# Designing a minibinder against a bacterial DUF370 domain-containing protein

Target sequence: MPAPAVLNVGFYNFVMTDKIVALCSSESAPMRRLVQNLRKEGAVIDATQGRRTKSIIFTSGSQIVLSAISQETLAKRLAAQDGGIGPSTVELEAAEDEMEADEE

Starting minibinder sequence: QSSNNRVYLPVGGGLFEIDLSAMPDDFSAEEIQEALSELIEARRRGEEPSAEQAYRILERLRAATSSEDFRDSLDVARQAVEEVRRRQ

A model of the two together, with the target as the first chain:
Amino acid sequence: MPAPAVLNVGFYNFVMTDKIVALCSSESAPMRRLVQNLRKEGAVIDATQGRRTKSIIFTSGSQIVLSAISQETLAKRLAAQDGGIGPSTVELEAAEDEMEADEE
Amino acid sequence: QSSNNRVYLPVGGGLFEIDLSAMPDDFSAEEIQEALSELIEARRRGEEPSAEQAYRILERLRAATSSEDFRDSLDVARQAVEEVRRRQ
């Protein structure tokens, strides 16, 4: 089953799917430290538009991409073959993530 | 109701899921980077990620922790790699 050519990682930032190595959560302490180290090396592309980072996309290049969309949602987009290209998809995914964050 | 510690690897035409929820807060960020470096290098060479590489990542992470809970979760993930191998 073919993957989409690009993955929408939020706010019309796209990553070529053949460059994706891993989709990871950003919320663990080891992952936060990894991101900090990579920022110091200039290896971070920030696609969050200032919203809370939810996922880290590791690429075959020397850089990682930070997204405000969860890695579960990005995985669904890869499985859905459209890569989340629709104009309303980013806004729907952000709203769903905000609803989950309200629970205590 | 958090699934935020899951990792997805594109392997064998699908997505392989690894649950890292048991990873200790003090687990080494360098070990994570080294574990992923084999996949990164393979992709740079134009190689397709494989179940064997996923298995090696899991072995690396398992060897790098003394946490029994994290080791148990990594053992579960290794069983899932066997399912991917069976489909090939």
């Amino acid at each position: 089953m073919p993957a989409p050519a690009v993955l929408n990682v939020g706010f019309y930032n796209f990553v070529m799917t053949d460059k994706i190595v891993a989709l990871c959560s950003s919320e663990s302490a080891p992952m936060r430290r990894l991101v900090q180290n990579l920022r110091k090396e200039g290896a971070v592309i920030d696609a969050t538009q200032g919203r809370r980072t939810k996922s880290i996309i590791f690429t075959s290049g020397s850089q990682i991409v930070l997204s405000a969309i969860s890695q579960e949602t990005l995985a669904k987009r890869l499985a859905a073959q459209d890569g989340g290209i629709g104009p309303s998809t980013v806004e729907l995914e952000a709203a769903e993530d905000e609803m989950e964050a309200d629970e205590e | 109701q958090s699934s935020n510690n899951r990792v997805y690897l594109p392997v064998g035409g699908g997505l392989f899921e690894i649950d890292l929820s048991a990873m200790p807060d003090d687990f080494s960020a360098e070990e994570i980077q080294e574990a992923l470096s084999e996949l990164i290098e393979a992709r740079r060479r134009g190689e397709e990620p494989s179940a064997e590489q996923a298995y090696r990542i899991l072995e690396r992470l398992r060897a790098a922790t003394s946490s029994e809970d994290f080791r148990d979760s990594l053992d579960v993930a290794r069983q899932a790699v066997e399912e991917v191998r069976r489909r090939q």

Every structure and binding outcome described here was predicted by computation, and none was measured.

## The binder's loops and strands

With methionine 23 to leucine and glutamine 33 to arginine installed, the first trial was predicted to yield a far inferior binder. The binder's Met23, in a loop, had rested against the target's Pro30, and Gln33, in its first helix, against the target's Leu34. The variant could not be placed reliably, so neither replacement could be blamed individually. The starting design remained the incumbent, the best so far.

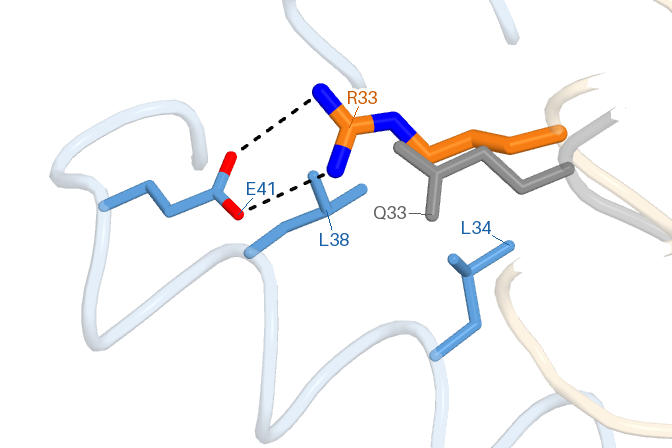
Glutamine 33 to arginine near the target's Leu34, Leu38 and Glu41, with the old side chain gray, the new one orange and target residues blue. Each close-up shows one of several predicted models, with close polar atoms joined by dashes; only those that persist from model to model count as bonds in the text.

In trial 2, asparagine 4 to glycine and phenylalanine 27 to leucine sharply lowered predicted binding. Both sites lay in loops. Asn4 had hydrogen-bonded to the target's Glu27 and, through its backbone, to Ser25 and Gln71, while the backbone of Phe27 had bonded to the target's Arg33. Backbone bonds can survive a change of side chain, yet no dependable complex emerged, and the pair was discarded.

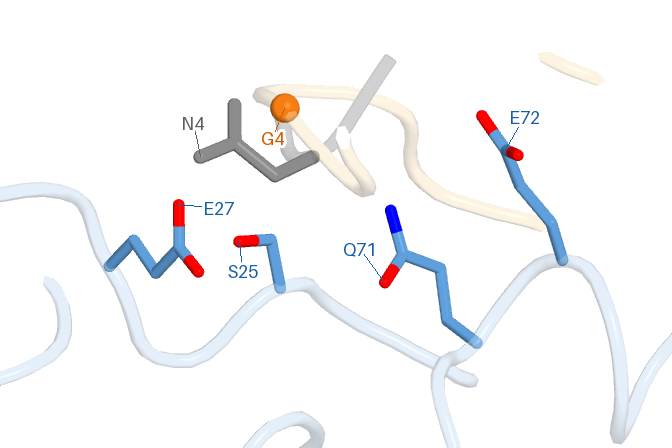
Asparagine 4 to glycine beside the target's Ser25, Glu27 and Gln71.

With leucine 15 to isoleucine and glutamine 33 to alanine, the binder of trial 3 was expected to bind about as tightly as the incumbent, which stayed. On the second strand, Ile15 kept leucine's contacts with the target's Ala75 and Leu78 and reached Ala79. The short Ala33 only grazed the target's Leu34, which the binder's Ile32 now met, and the binder's Pro10 left the target's Ile20. These small hydrophobic gains and losses may have cancelled.

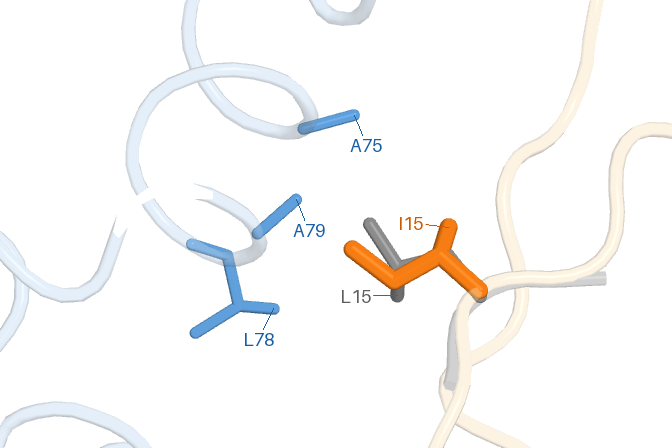
Leucine 15 to isoleucine beside the target's Ala75, Leu78 and Ala79.

According to the prediction for trial 4, tyrosine 8 to arginine, leucine 15 to methionine and phenylalanine 27 to aspartate made the binder much worse at holding the target. Tyr8, on the first strand, had paired backbone to backbone with the target's Leu23 and lain against Leu23, Gln71, Glu72 and Ala75. Exchanging the rings at binder positions 8 and 27 for charges plausibly cost nonpolar packing, although the rejected variant gave no trustworthy structure to check.

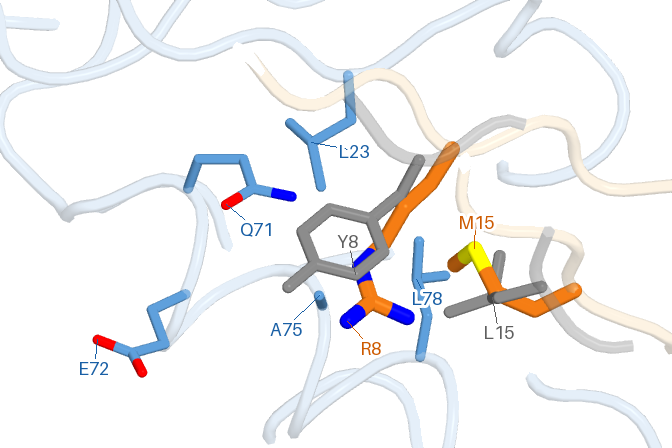
Tyrosine 8 to arginine and leucine 15 to methionine near the target's Leu23, Gln71, Ala75 and Leu78.

With tyrosine 8 to glutamate, leucine 9 to tryptophan and aspartate 26 to valine installed, trial 5 also gave a far inferior binder in the prediction, and was dropped. Leu9, on the first strand, had sat against the target's Ala22, while Asp26, in a loop, had scarcely reached the target's Arg33. The binding mode became uncertain. Glutamate may have been repelled by the target's Glu72, or tryptophan may have crowded the paired strands.

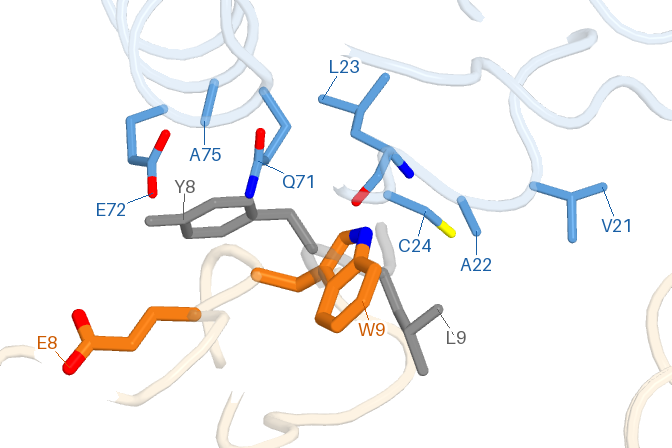
Tyrosine 8 to glutamate and leucine 9 to tryptophan, laid onto the earlier design's pose, near the target's Ala22, Leu23 and Glu72.

In trial 6, arginine 6 to tyrosine and phenylalanine 27 to leucine greatly reduced predicted binding, and neither was kept. Arg6, on the first strand, had made a backbone hydrogen bond to the target's Gln71, but the variant had no reliable placement. Leu27 had now featured in two such results, casting suspicion on it without isolating its effect.

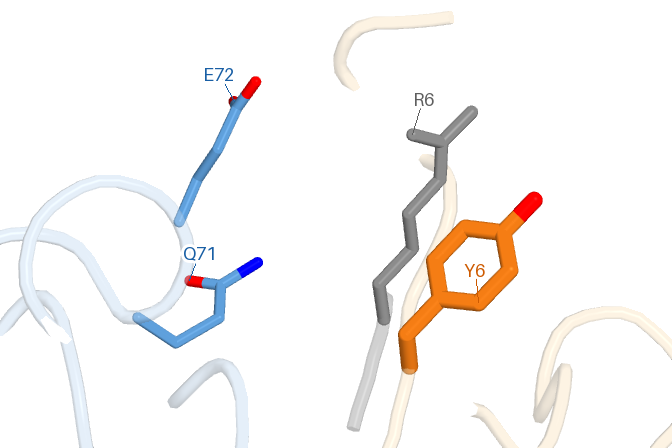
Arginine 6 to tyrosine beside the target's Gln71 and Glu72.

## The first helix, the loops and the amino terminus

With methionine 23 to tryptophan and arginine 43 to serine, the binder of trial 7 was expected to bind far less tightly, and the incumbent stood. From the first helix, Arg43 had hydrogen-bonded to the backbone of the target's Ile20 and leaned on Val21 and Ser60. Serine was probably too short to do this, and tryptophan may have fitted poorly against the target's Pro30. No convincing complex was available to test either idea.

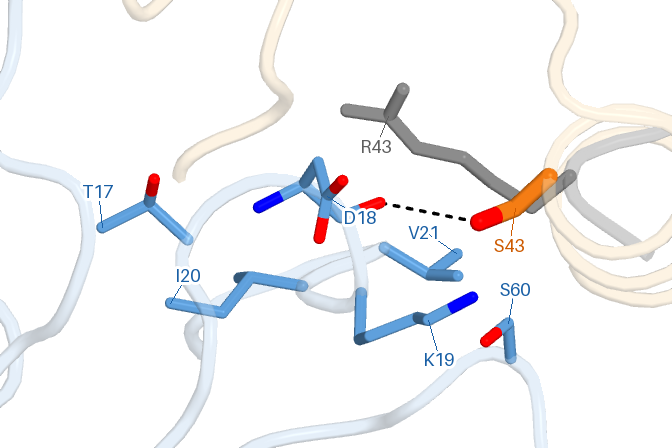
Arginine 43 to serine near the target's Ile20, Val21 and Ser60.

According to the prediction for trial 8, glutamine 1 to serine and arginine 6 to lysine made the binder better at holding the target. Position 1 made no steady contact before or after. Lys6 preserved the positive charge and the backbone bond to the target's Gln71, and added a backbone-to-backbone bond with the target's Ser25. The longer strand pairing may explain the gain, though lysine was not tested alone. Both replacements entered the incumbent.

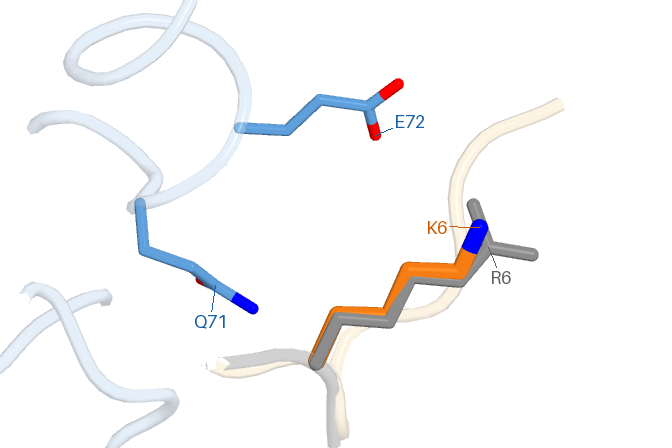
Arginine 6 to lysine beside the target's Gln71 and Glu72.

With methionine 23 to phenylalanine and leucine 39 to glutamine installed, trial 9 was predicted to produce a much poorer binder, which was set aside. Leu39, in the first helix, had covered the target's Val21, a nonpolar partner ill suited to a polar amide. A rigid ring might also adapt to the target's Pro30 less readily than methionine. The variant's position on the target was unresolved.

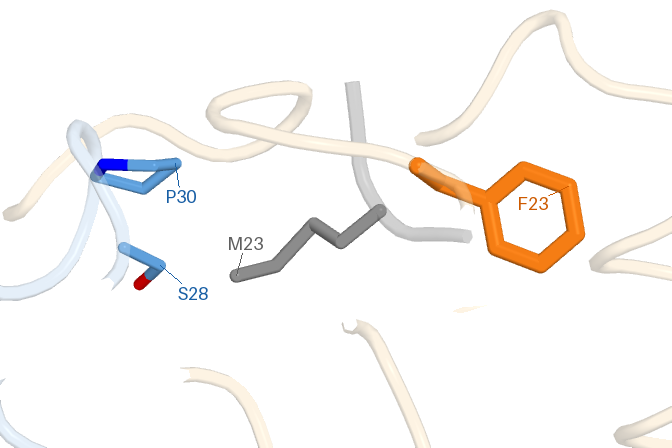
Methionine 23 to phenylalanine, laid onto the earlier design's pose, near the target's Ser28 and Pro30.

In trial 10, proline 24 to leucine and arginine 44 to lysine lowered modelled binding steeply, leaving the incumbent unchanged. Pro24 had only brushed the target's Pro30, and Arg44, in the first helix, had lain against the target's Ser60. Such modest contacts did not explain the loss of a credible complex, though proline may have held its loop in shape.

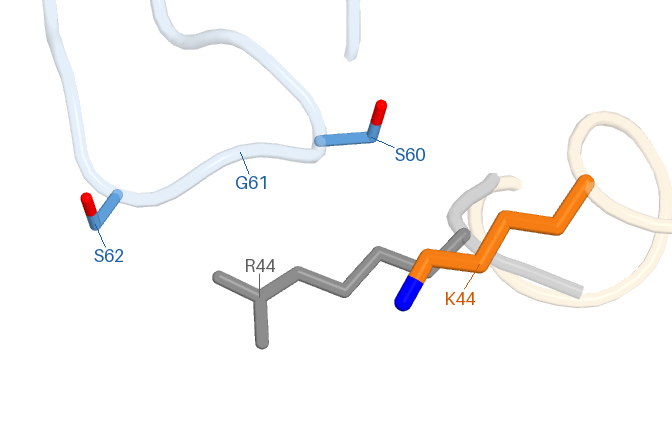
Arginine 44 to lysine beside the target's Ser60, Gly61 and Ser62.

## The strands and the helices

With asparagine 5 to lysine, tyrosine 8 to arginine and proline 10 to leucine, the binder of trial 11 was expected to bind much more weakly, and was rejected. Asn5, in the opening loop, had hardly met the target's Ser25 and Gln71, whereas Pro10, on the first strand, had nestled against the target's Ile20. As in every earlier variant with a charge in place of Tyr8, no reliable arrangement was found.

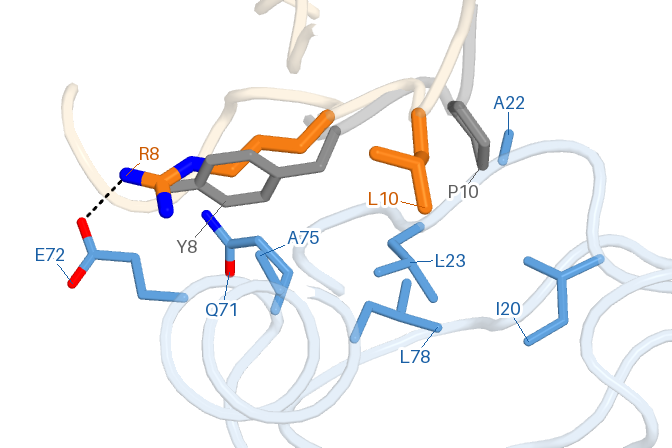
Tyrosine 8 to arginine and proline 10 to leucine near the target's Ile20, Leu23, Gln71 and Leu78.

According to the prediction for trial 12, valine 7 to lysine, leucine 9 to methionine and methionine 23 to glutamine left the binder far worse at holding the target. The original side chains had met the target's Cys24, Ala22 and Pro30, respectively. Lysine and glutamine brought polar groups to nonpolar contacts, a possible reason that the variant could not be placed with confidence. None was retained.

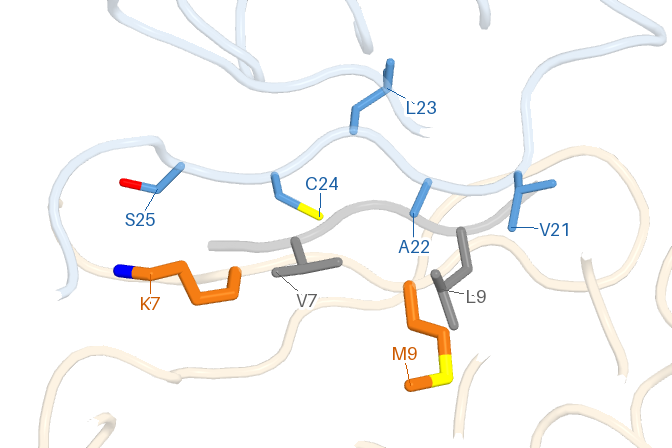
Valine 7 to lysine and leucine 9 to methionine, laid onto the earlier design's pose, near the target's Ala22 and Cys24.

With asparagine 4 to glycine, valine 7 to alanine and arginine 43 to lysine installed, trial 13 gave a superior binder in the prediction, and it became the incumbent. Gly4 kept the backbone bond to the target's Gln71 but not to Ser25, and Ala7 still touched the target's Cys24. Lys43 still bonded to the backbone of the target's Ile20, without arginine's packing against Asp18, Val21 and Ser60. The binder's Tyr8 also lost its packing against the target's Leu23.

These thinner contacts did not explain the gain. Glycine 4 was evidently tolerable here, however, which pointed further toward Leu27 as the difficulty in trial 2.

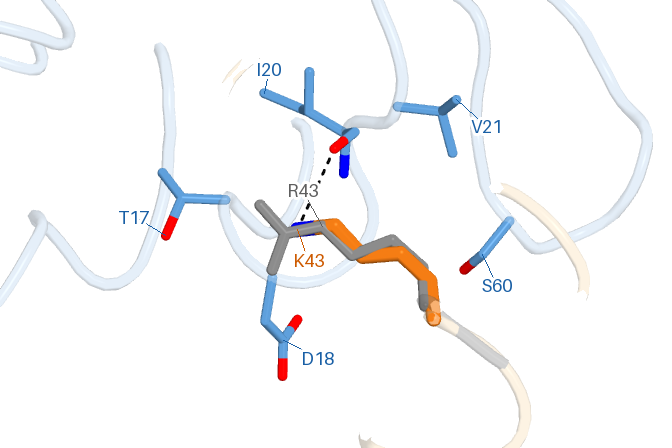
Arginine 43 to lysine near the target's Asp18, Ile20, Val21 and Ser60.

In trial 14, glycine 14 to arginine, serine 37 to glutamine and isoleucine 57 to valine raised predicted binding, and all were carried forward. The sites lay on the second strand, first helix and second helix, respectively, and none touched the target steadily before or after. Any benefit was presumably indirect, perhaps through the binder's own fold, since glycine is generally a poor strand former and glutamine suits a helix better than serine.

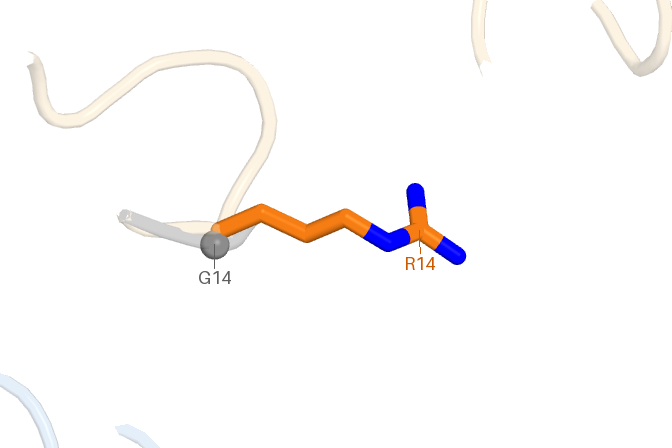
Glycine 14 to arginine, with no target residue close enough to be drawn.

## Along the target's central strand and adjoining helices

With alanine 7 to phenylalanine and glutamine 33 to isoleucine, the binder of trial 15 was expected to bind less tightly, so the incumbent stayed. Phe7 reached beyond the target's Cys24 to Ala22, Met31 and Phe58, and Ile33 added the target's Phe58 to its contact with Leu34. Despite further packing gains along the first helix, the binder lost hydrogen bonds from Lys6 to the target's Gln71 and from Glu30 to the target's Asn37, and its Ala29 left the target's Arg33. The added bulk may have shifted the partners out of their best alignment.

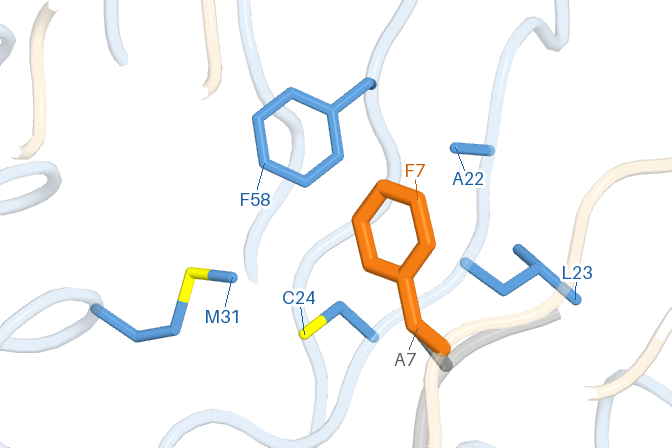
Alanine 7 to phenylalanine among the target's Ala22, Cys24, Met31 and Phe58.

According to the prediction for trial 16, serine 1 to glutamine, phenylalanine 27 to methionine and leucine 39 to phenylalanine made the binder worse at holding the target, and they were not adopted. Gln1 gave up a faint touch on the target's Glu27. Met27 retained the contacts with the target's Pro30 and Arg33, as did Phe39 with Val21. The binder's Asn5 gained a hydrogen bond to the target's Ser25, while its Glu30 lost the one to Asn37. This exchange offered no clear explanation.

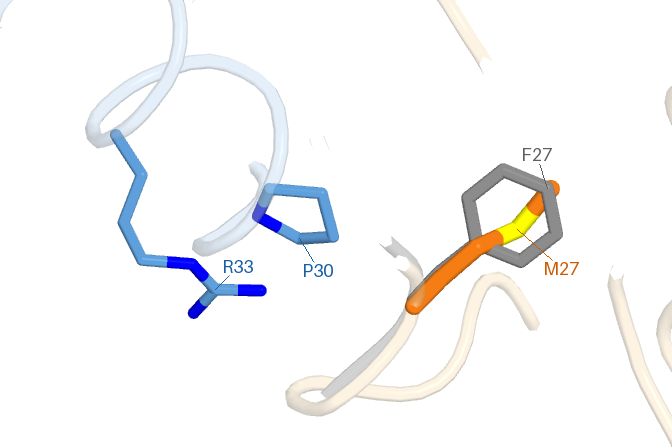
Phenylalanine 27 to methionine beside the target's Pro30 and Arg33.

With tyrosine 8 to histidine, aspartate 25 to tyrosine and phenylalanine 27 to tryptophan installed, trial 17 was predicted to give a far inferior binder, and was discarded. His8 kept the pairing with the target's Leu23 and the contact with Ala75, but traded packing against Gln71 and Glu72 for a hydrogen bond to Gln71. In the loop, Tyr25 and Trp27 still met the target's Ala29 and Pro30, respectively, and still bonded to Arg33. Elsewhere, the gains and losses largely repeated those of trial 15. The smaller ring at position 8 may have covered the target's helix less well, though the bulkier loop could also have contributed.

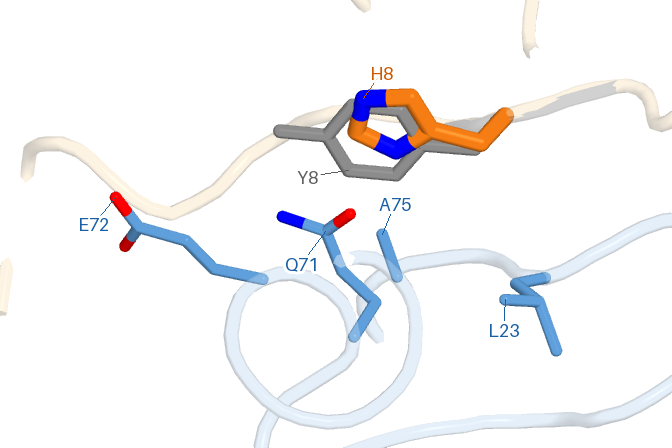
Tyrosine 8 to histidine near the target's Leu23, Gln71, Glu72 and Ala75.

In trial 18, serine 3 to glutamate, asparagine 5 to tyrosine and alanine 7 to isoleucine greatly lowered predicted binding, and the incumbent was kept. Glu3, like serine, only skimmed the target's Glu72. Tyr5 settled against the target's Glu27 and Ser28, and Ile7 touched Ala22 as well as Cys24, but the binder's Phe27 lost the target's Pro30. Crowding or repulsion between the glutamates was possible, though the contacts hardly accounted for so large a drop.

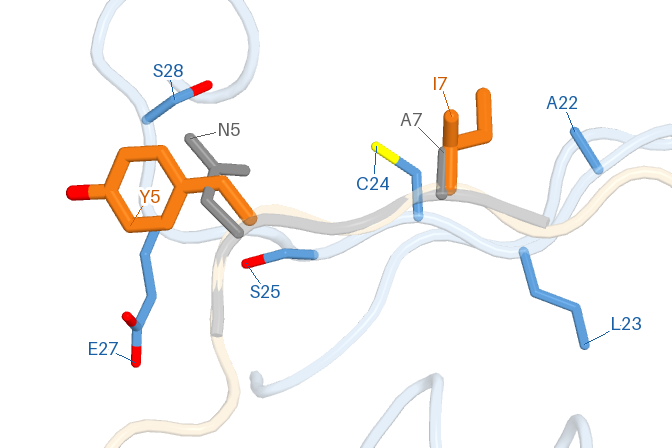
Alanine 7 to isoleucine and asparagine 5 to tyrosine near the target's Ala22, Cys24, Glu27 and Ser28.

## The interface as a whole

The best design was the incumbent from trial 14, which combined the replacements of trials 8, 13 and 14. It was predicted to bind far better than the starting design, with a confidently modelled interface.

Final sequence: SSSGNKAYLPVGGRLFEIDLSAMPDDFSAEEIQEALQELIEAKRRGEEPSAEQAYRVLERLRAATSSEDFRDSLDVARQAVEEVRRRQ

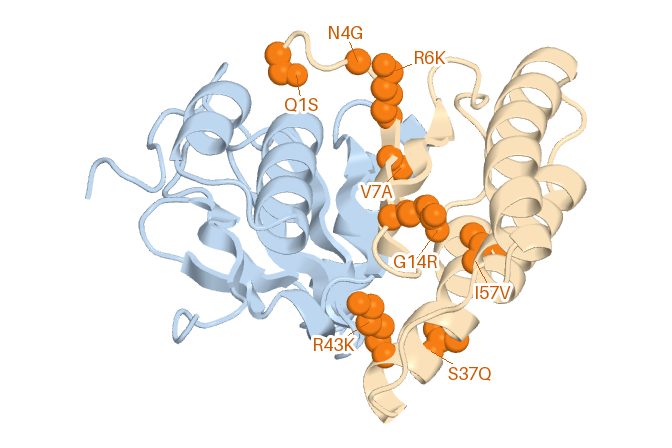
The whole final complex, with the target pale blue, the binder pale orange and side chains that differ from the start as orange spheres.

Because replacements were always tested in groups, the preferences at single positions remained inferences. The predictions favored a binder strand paired with the target's, with Lys6 and Tyr8 bonding backbone to backbone with the target's Ser25 and Leu23. They favored a small side chain at binder position 7 against the target's Cys24, tyrosine at 8 against the helix bearing Gln71, Glu72 and Ala75, and nonpolar Leu9, Pro10 and Leu15 alongside. In the binder's loop, Met23 and Phe27 covered the target's Pro30, and every variant that replaced either fared worse.

Along the first helix, the predictions favored hydrophobic side chains at binder positions 32, 36, 39 and 40, facing the target's Val21, Ala22, Met31, Leu34 and Phe58. Polar groups bordered this patch: the binder's Glu30 bonded to the target's Asn37, and long basic side chains at binder positions 43 and 44 reached the backbones of the target's Ile20 and Ser60. The predictions weighed against variants with a charge at position 7 or 8, a short side chain at 43, or extra bulk at 7, even when that bulk touched more of the target.